Resolvase/invertase-type recombinase catalytic domain (Micrococcaceae): a 91-residue minibinder, variant by variant

The target is a resolvase/invertase-type recombinase catalytic domain-containing protein from Micrococcaceae.

Target sequence: MSTDDAIIIEAHDRASRDLQLEEATRLLSEKAKDRGILITRYSFRSFTATLSSGVEYGLIQELDLL

Starting binder sequence: GPEYVSAKELKRYILELAMLIMIINELRKRGASEELIRMYEKRFINILDKIPERLHDFVKRALALMIPPEDREVLDEGMDAYEWRIRVRRQ

Here is the predicted structure of the unmutated complex.
């Protein structure tokens, strides 16, 4: 089973969003060995955070799919 | 982003933004599909792209006066989503 599944975040305000993304980033950083983190916004409330080979280790990149 | 918008266009954009906020909240209450809700969310963001960024604080204040208090959460969410788009573009 792949450990690359995205962390799904639903947030109703900026403060909650930032806290949840920060925690997701922290958790992913503990697993990161050679990949960076990709954060994607899919809607007003919905984000994913995942380890991505398209992002350099130690970096966080953001995408907007709205 | 554009540098200018006419007063007539700005009024029309503000009215459409207010309608979109109310539609999004109503669809959420009715349990509409995420895909349908996202369609309106995308339209909201695209309209903001047509308004010069220097006017966005004015637009947010105007919208807050026009919409019911229950819809203000959607307004705040939409403005935050636009800030995200701008941050991504600057990467």
């Amino acid at each position: 089973m792949s450990t690359d599944d995205a962390i799904i975040i639903e947030a109703h305000d900026r403060a909650s969003r930032d806290l949840q993304l920060e925690e997701a980033t922290r958790l992913l950083s503990e697993k990161a060995k050679d990949r960076g983190i990709l954060i994607t916004r899919y809607s007003f409330r919905s984000f994913t955070a995942t380890l991505s080979s398209g992002v350099e280790y130690g970096l966080i990149q953001e995408l907007d799919l709205l | 982003g554009p540098e200018y918008v006419s007063a007539k266009e700005l009024k029309r954009y503000i009215l459409e933004l207010a309608m979109l906020i109310m539609i999004i909240n109503e669809l959420r209450k009715r349990g509409a599909s995420e895909e349908l809700i996202r369609m309106y969310e995308k339209r909201f963001i695209n309209i903001l792209d047509k308004i010069p960024e220097r006017l966005h604080d004015f637009v947010k204040r105007a919208l807050a006066l026009m919409i019911p208090p229950e819809d203000r959460e959607v307004l705040d969410e939409g403005m935050d989503a636009y800030e995200w788009r701008i941050r991504v573009r600057r990467q």

Everything reported here, the structures as well as the binding outcomes, was predicted by computer and judged at the modelled interface; nothing was measured.

The first variant carried two swaps in the binder, L55E on its third helix and I86V on its fourth. In the starting design neither L55 nor I86 kept a steady contact with the target. The pair was a far better predicted binder than the start and became the incumbent, so both swaps were carried forward. E55 and V86 did not touch the target either, so the contacts do not explain the gain. An indirect effect through the binder's own fold is possible, and the credit cannot be divided between the two.

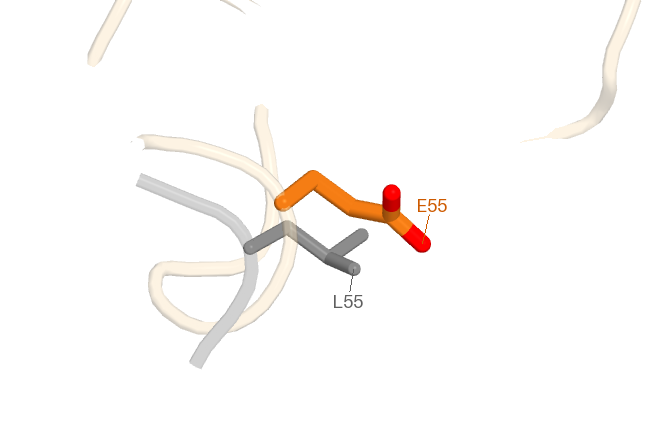
Close-up of L55E, with the old side chain in gray and the new one in orange; no target residue, which would be blue, is close enough to be drawn. Only one of the repeated predictions is pictured each time, with dashes for its possible hydrogen bonds; a bond that most other predictions lack is treated as absent in the text.

Next came L65E on helix 3 together with R85H on helix 4. L65 had no steady contact with the target, whereas R85 formed a salt bridge with the target's D64 and hydrogen-bonded to the backbone of its L66. Computed binding stayed about level, and the incumbent was kept. H85 still hydrogen-bonded to D64 but gave up the link to L66, and E65 touched nothing on the target. Keeping a polar partner for the acidic D64 was probably enough to hold the prediction steady.

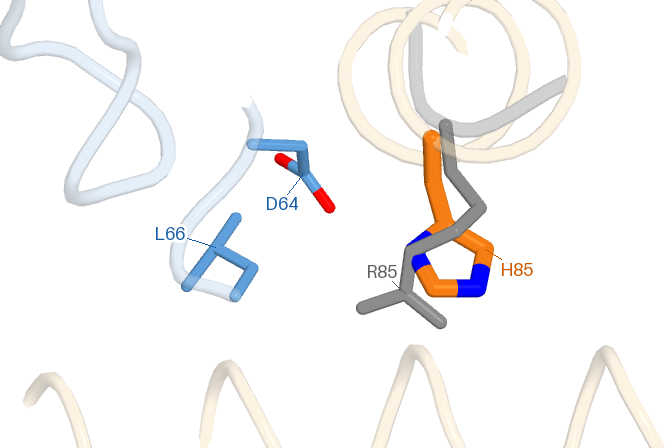
Close-up of R85H, drawn with the target's D64 and L66.

The third variant combined E73Q and A81V, both on helix 4. E73 hydrogen-bonded to the target's H12 and formed a salt bridge with its R45, while the small A81 lay against R41 and F44. Predicted affinity was far lower, and the incumbent stood. Q73 kept a hydrogen bond to H12, now to its backbone, but lost the charge pairing with R45. V81 still met R41 and F44 and also reached L66, while the binder's V88 lost its contact with D64. The bulkier valine may have disturbed the fit along this helix, though this variant alone cannot say which swap did the harm.

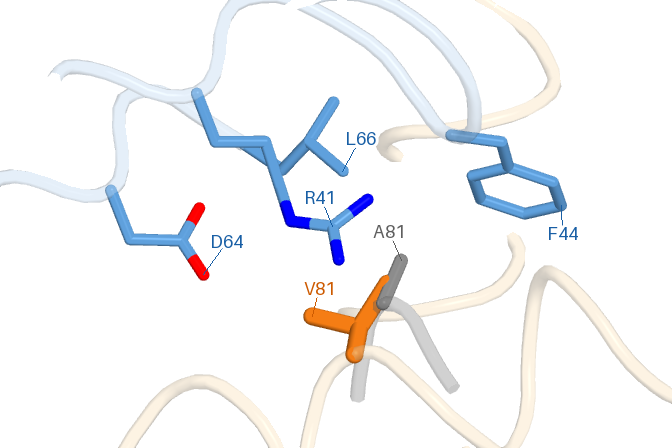
Close-up of A81V, drawn with the target's R41, F44, D64 and L66.

R85H was then tried by itself on the incumbent, where R85 had the same salt bridge to D64 and hydrogen bond to the backbone of L66. Predicted affinity was essentially unchanged, and the incumbent remained in place. H85 again held D64 through a hydrogen bond and let L66 go. The inference is that this edge of the interface needs a polar group facing D64 more than it needs a full arginine.

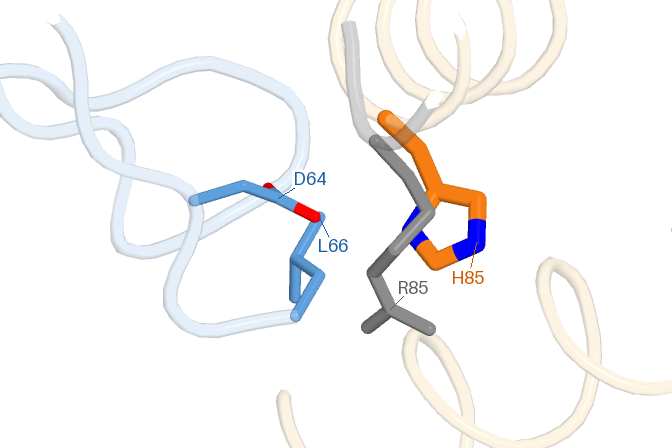
Close-up of R85H as a single swap, drawn with the target's D64 and L66.

Two aromatic swaps followed, R38Y on helix 2 and W84Y on helix 4. R38 rested against the target's S43. W84 had a much larger footprint, covering R17, L21, I39, R41, F47, E62 and D64, with a hydrogen bond to the backbone of L63. The variant was a poorer predicted binder, and neither swap was kept. Y84 held on to R17, L21 and F47 and gained a hydrogen bond to E62, but lost the rest, and Y38 made only a marginal contact with Y42. Nearby, D80 and A81 lost R41, and R85 lost its salt bridge with D64. Tyrosine's smaller ring probably could not fill the space tryptophan had occupied, although R38Y may have contributed.

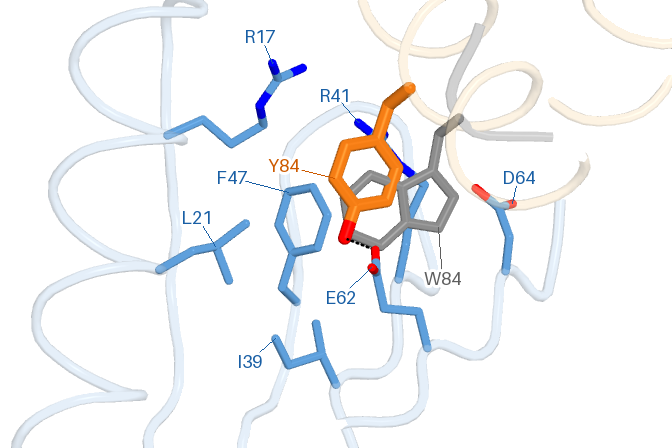
Close-up of W84Y, drawn with the target's R17, L21, I39, R41, F47, E62 and D64.

E83A removed a charged side chain from helix 4, where E83 formed a salt bridge with the target's R14. Computed binding went down, and the incumbent kept its glutamate. A83 had no steady contact with the target. The likely reason is simple: alanine has no charge to offer R14, which was left without that partner.

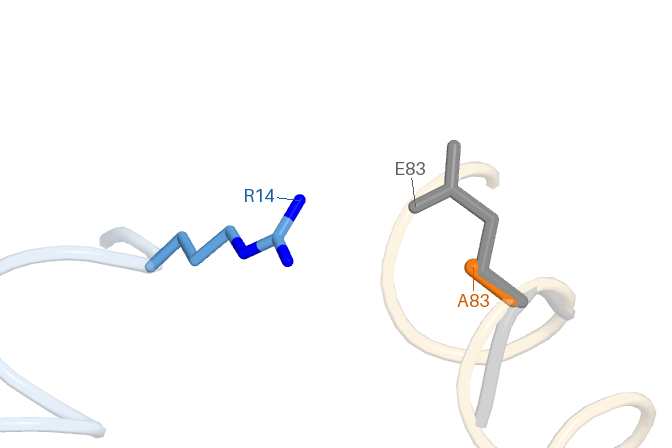
Close-up of E83A, drawn with the target's R14.

D76E, also on helix 4, lengthened an acidic side chain that had no steady contact with the target. The variant was on a par with the incumbent as a predicted binder and was not adopted. E76 did not reach the target either. With the charge unchanged and no contact made or lost, a flat result is what one would expect.

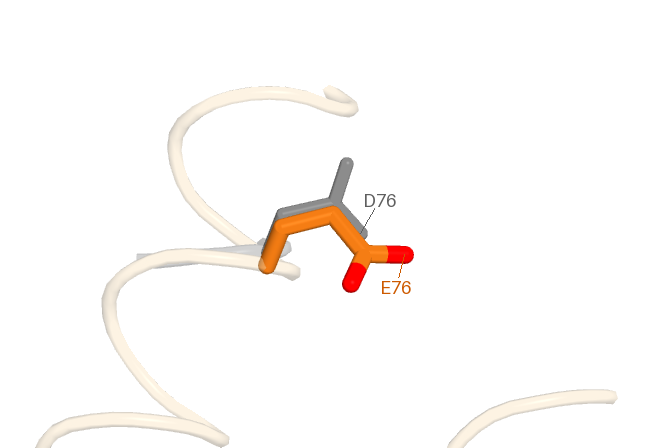
Close-up of D76E; no target residue is close enough to be drawn.

E73Q returned, this time alongside R85H. As before, E73 bonded to H12 and paired with R45, and R85 held D64 and the backbone of L66. Predicted affinity hardly moved, so the incumbent stayed. Q73 hydrogen-bonded to the backbone of H12, H85 to D64, and the binder's E77 picked up a hydrogen bond to H12. Since E73Q was tolerated in this company, suspicion for the earlier large loss shifts towards A81V, without proving it. One plausible reading is that the polar contacts around H12 made up for the lost charge pairing at residue 73.

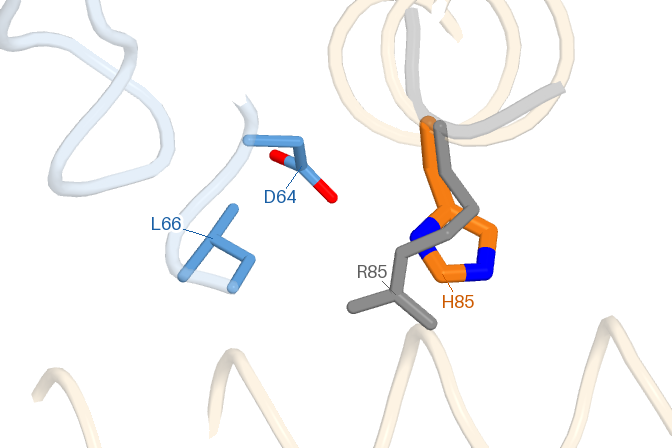
Close-up of R85H from the variant that also carried E73Q, drawn with the target's D64 and L66.

The next variant paired D76E with R85H. D76 was away from the target, and R85 made its usual contacts with D64 and L66. Computed binding again came out about the same, and the incumbent was retained. E76 still touched nothing on the target, and H85 kept its hydrogen bond to D64. The two swaps seem as neutral together as each was alone, presumably because the charge at 76 and the polar contact at 85 both survived.

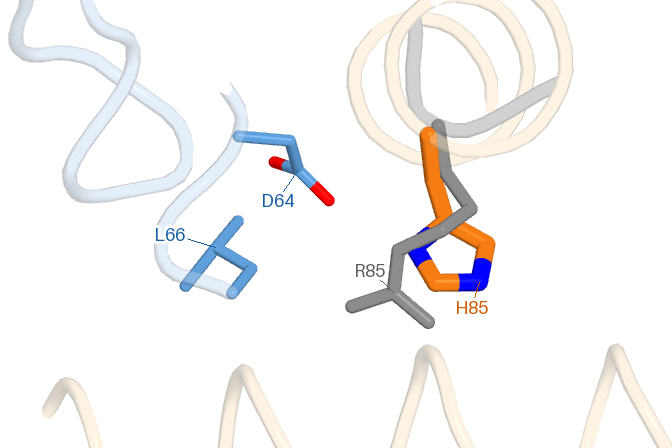
Close-up of R85H from the variant that also carried D76E, drawn with the target's D64 and L66.

I24V trimmed a hydrophobic residue on helix 1, where I24 lay against the target's F44. This variant was neither better nor worse as a predicted binder, and the isoleucine stayed. The shorter V24 no longer had a steady contact with F44. Elsewhere, D80 gained a hydrogen bond from its backbone to R41, and Q91 gained contact with E62, including a hydrogen bond to its backbone. Those additions may have offset the loss at F44, which other binder side chains also cover.

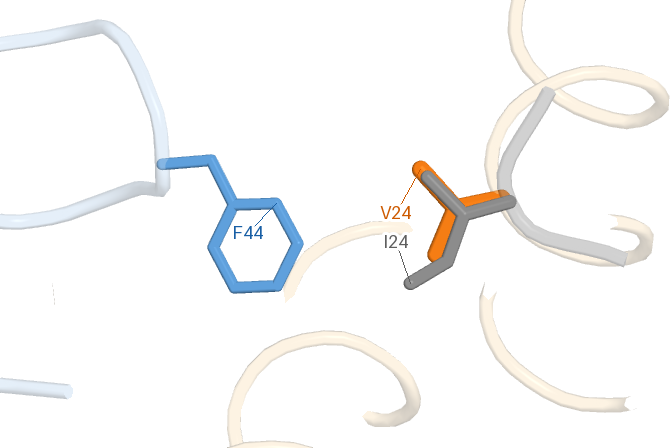
Close-up of I24V, drawn with the target's F44.

L20A on helix 1 was then joined to R85H. L20 had no steady contact with the target, and R85 was bound to D64 and L66 as before. Predicted affinity was about equal to the incumbent's, and nothing was carried forward. A20 stayed out of contact, and H85 kept D64. The binder's R87 also moved out of range of the target's R17, a residue of like charge. The hydrogen bond to D64 probably again sufficed at position 85, and shortening residue 20 had no visible cost in this pairing.

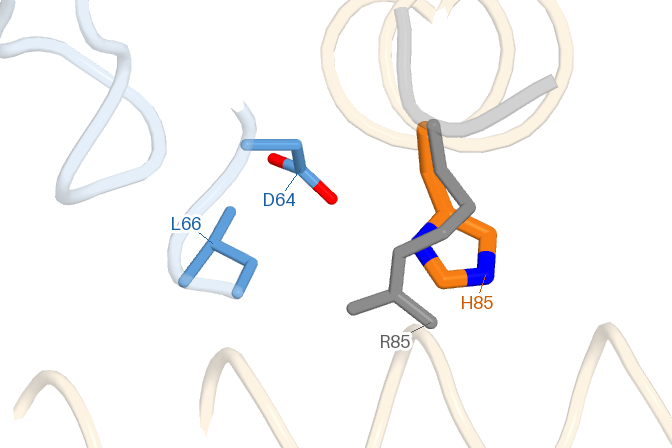
Close-up of R85H from the variant that also carried L20A, drawn with the target's D64 and L66.

E41A changed helix 2, where E41 lay against the target's S43 and F44 and hydrogen-bonded to the backbone of F44. Computed binding fell, and the incumbent held. A41 still touched F44 but lost S43 and the hydrogen bond, while the binder's E34 formed a new one with S43. Alanine has no polar side chain to replace the lost bond, and the help from E34 apparently did not make up for it.

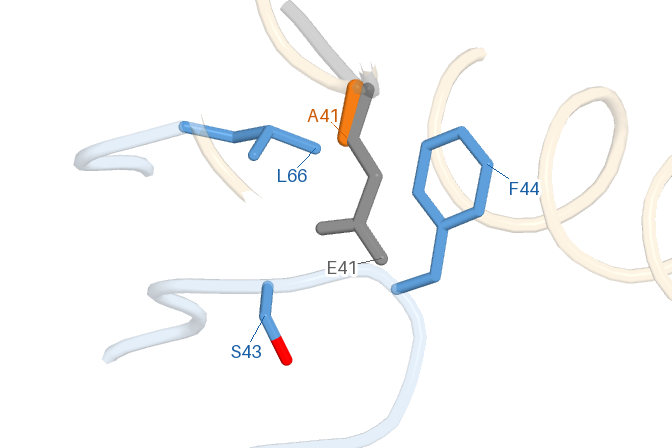
Close-up of E41A, drawn with the target's S43, F44 and L66.

E83A came back with I14L on helix 1. I14 had no steady contact with the target, and E83 again formed its salt bridge with R14. The pair was a poorer predicted binder, and the incumbent was unchanged. Neither L14 nor A83 touched the target, and E73 lost its hydrogen bond to H12. The missing charge opposite R14 remains the likeliest cause, since E83A alone had also lowered the prediction.

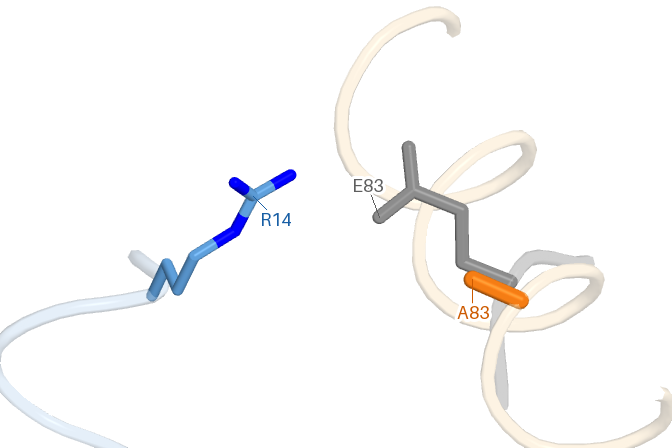
Close-up of E83A from the variant that also carried I14L, drawn with the target's R14.

E77Q replaced a charged side chain on helix 4 with a neutral one of similar size. E77 lay against the target's F44 and R45 and formed a salt bridge with R45. Predicted affinity was far higher, and this variant became the new incumbent, adding E77Q to L55E and I86V. Q77 kept F44 and R45 within reach, added contact with H12, and hydrogen-bonded to that residue's backbone. The salt bridges from both residue 77 and E73 to R45 were gone, so a neutral polar group may simply suit this spot better than a charge, though the contacts do not fully account for so large a gain.

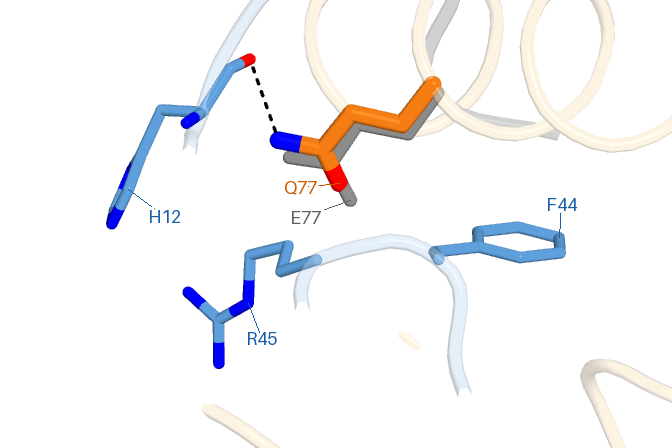
Close-up of E77Q, drawn with the target's H12, F44 and R45.

On this new incumbent, E41L put a hydrophobic side chain at the helix 2 position that contacted S43 and F44 and hydrogen-bonded to the backbone of F44. Computed binding dropped steeply, and the glutamate was kept. The prediction could not place this variant reliably on the target, so there are no new contacts to interpret. Leucine, like alanine, cannot make the side-chain hydrogen bond, which fits both losses at this position.

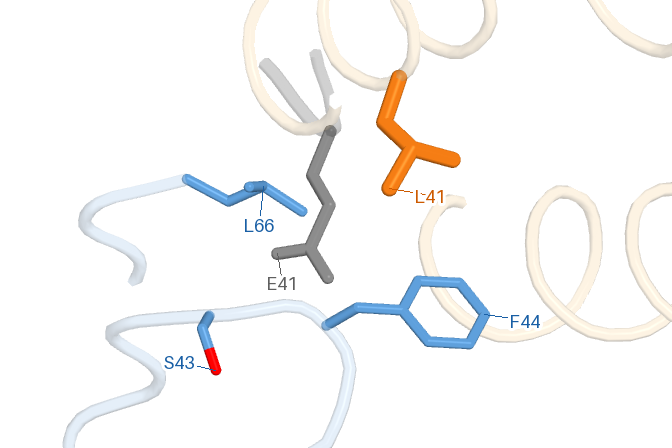
Close-up of E41L, drawn with the target's S43, F44 and L66.

The last variant joined R85K on helix 4 with Q91T in the loop at the binder's end. R85 held D64 and the backbone of L66, and Q91 hydrogen-bonded to the target's E62. The result was no real change in computed binding, and the incumbent stayed. K85 preserved both the salt bridge and the hydrogen bond, whereas T91 lost contact with the target. W84 also lost its hydrogen bond to the backbone of L63. Keeping the positive charge opposite D64 probably helped the variant hold level.

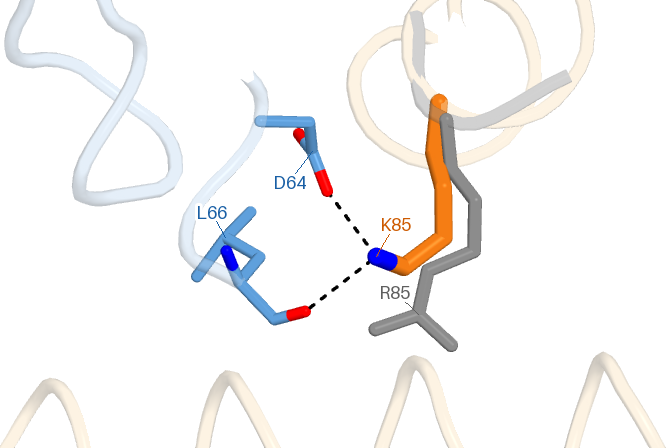
Close-up of R85K, drawn with the target's D64 and L66.

The best design of the run was therefore the start plus L55E, I86V and E77Q, a far better predicted binder than the original.

Final binder sequence: GPEYVSAKELKRYILELAMLIMIINELRKRGASEELIRMYEKRFINILDKIPEREHDFVKRALALMIPPEDREVLDQGMDAYEWRVRVRRQ

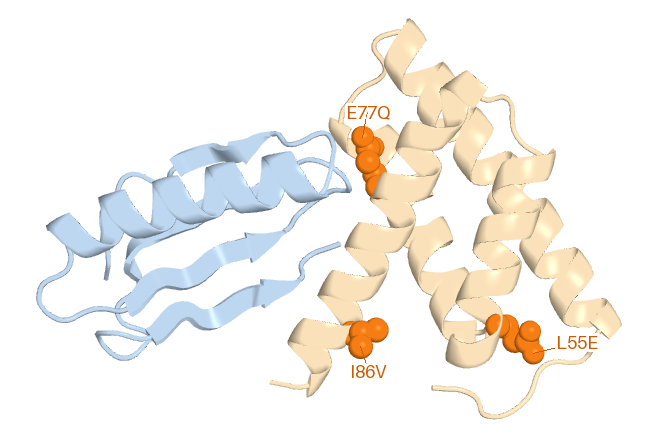
The whole final complex, with the target in pale blue, the binder in pale orange, and the side chains that differ from the start shown as orange spheres.

Taken together, the predictions favor a binder whose fourth helix lies across the target with a large aromatic residue at its center. W84 covers the most target residues, and the variant that reduced it to tyrosine fared worse, though R38Y came with it. Around it, the target's basic residues call for acidic partners: E83 opposite R14 is the best supported, since both variants without it lost ground, while D80, which pairs with R14, R17 and R41, was never varied. The acidic D64 calls for a polar or basic side chain at 85, where arginine and histidine came out level, as did lysine alongside Q91T.

F44 of the target wants hydrophobic cover, supplied by I24, F44, I45 and V74 of the binder, with some slack at position 24. Beside it, position 41 should keep a side chain able to hydrogen-bond to the backbone of the target's F44. Glutamate does this, while alanine cost some predicted affinity and leucine a great deal. Near H12 and R45, the neutral, polar glutamine at 77 was strongly favored over glutamate, a reminder that a salt bridge is not always the best choice. What to avoid, on this evidence, is a hydrophobic residue at 41, the loss of the acid at 83 and, more tentatively, extra bulk at 81. The gain from L55E and I86V suggests that positions away from the target also deserve attention, even when the contacts cannot say why.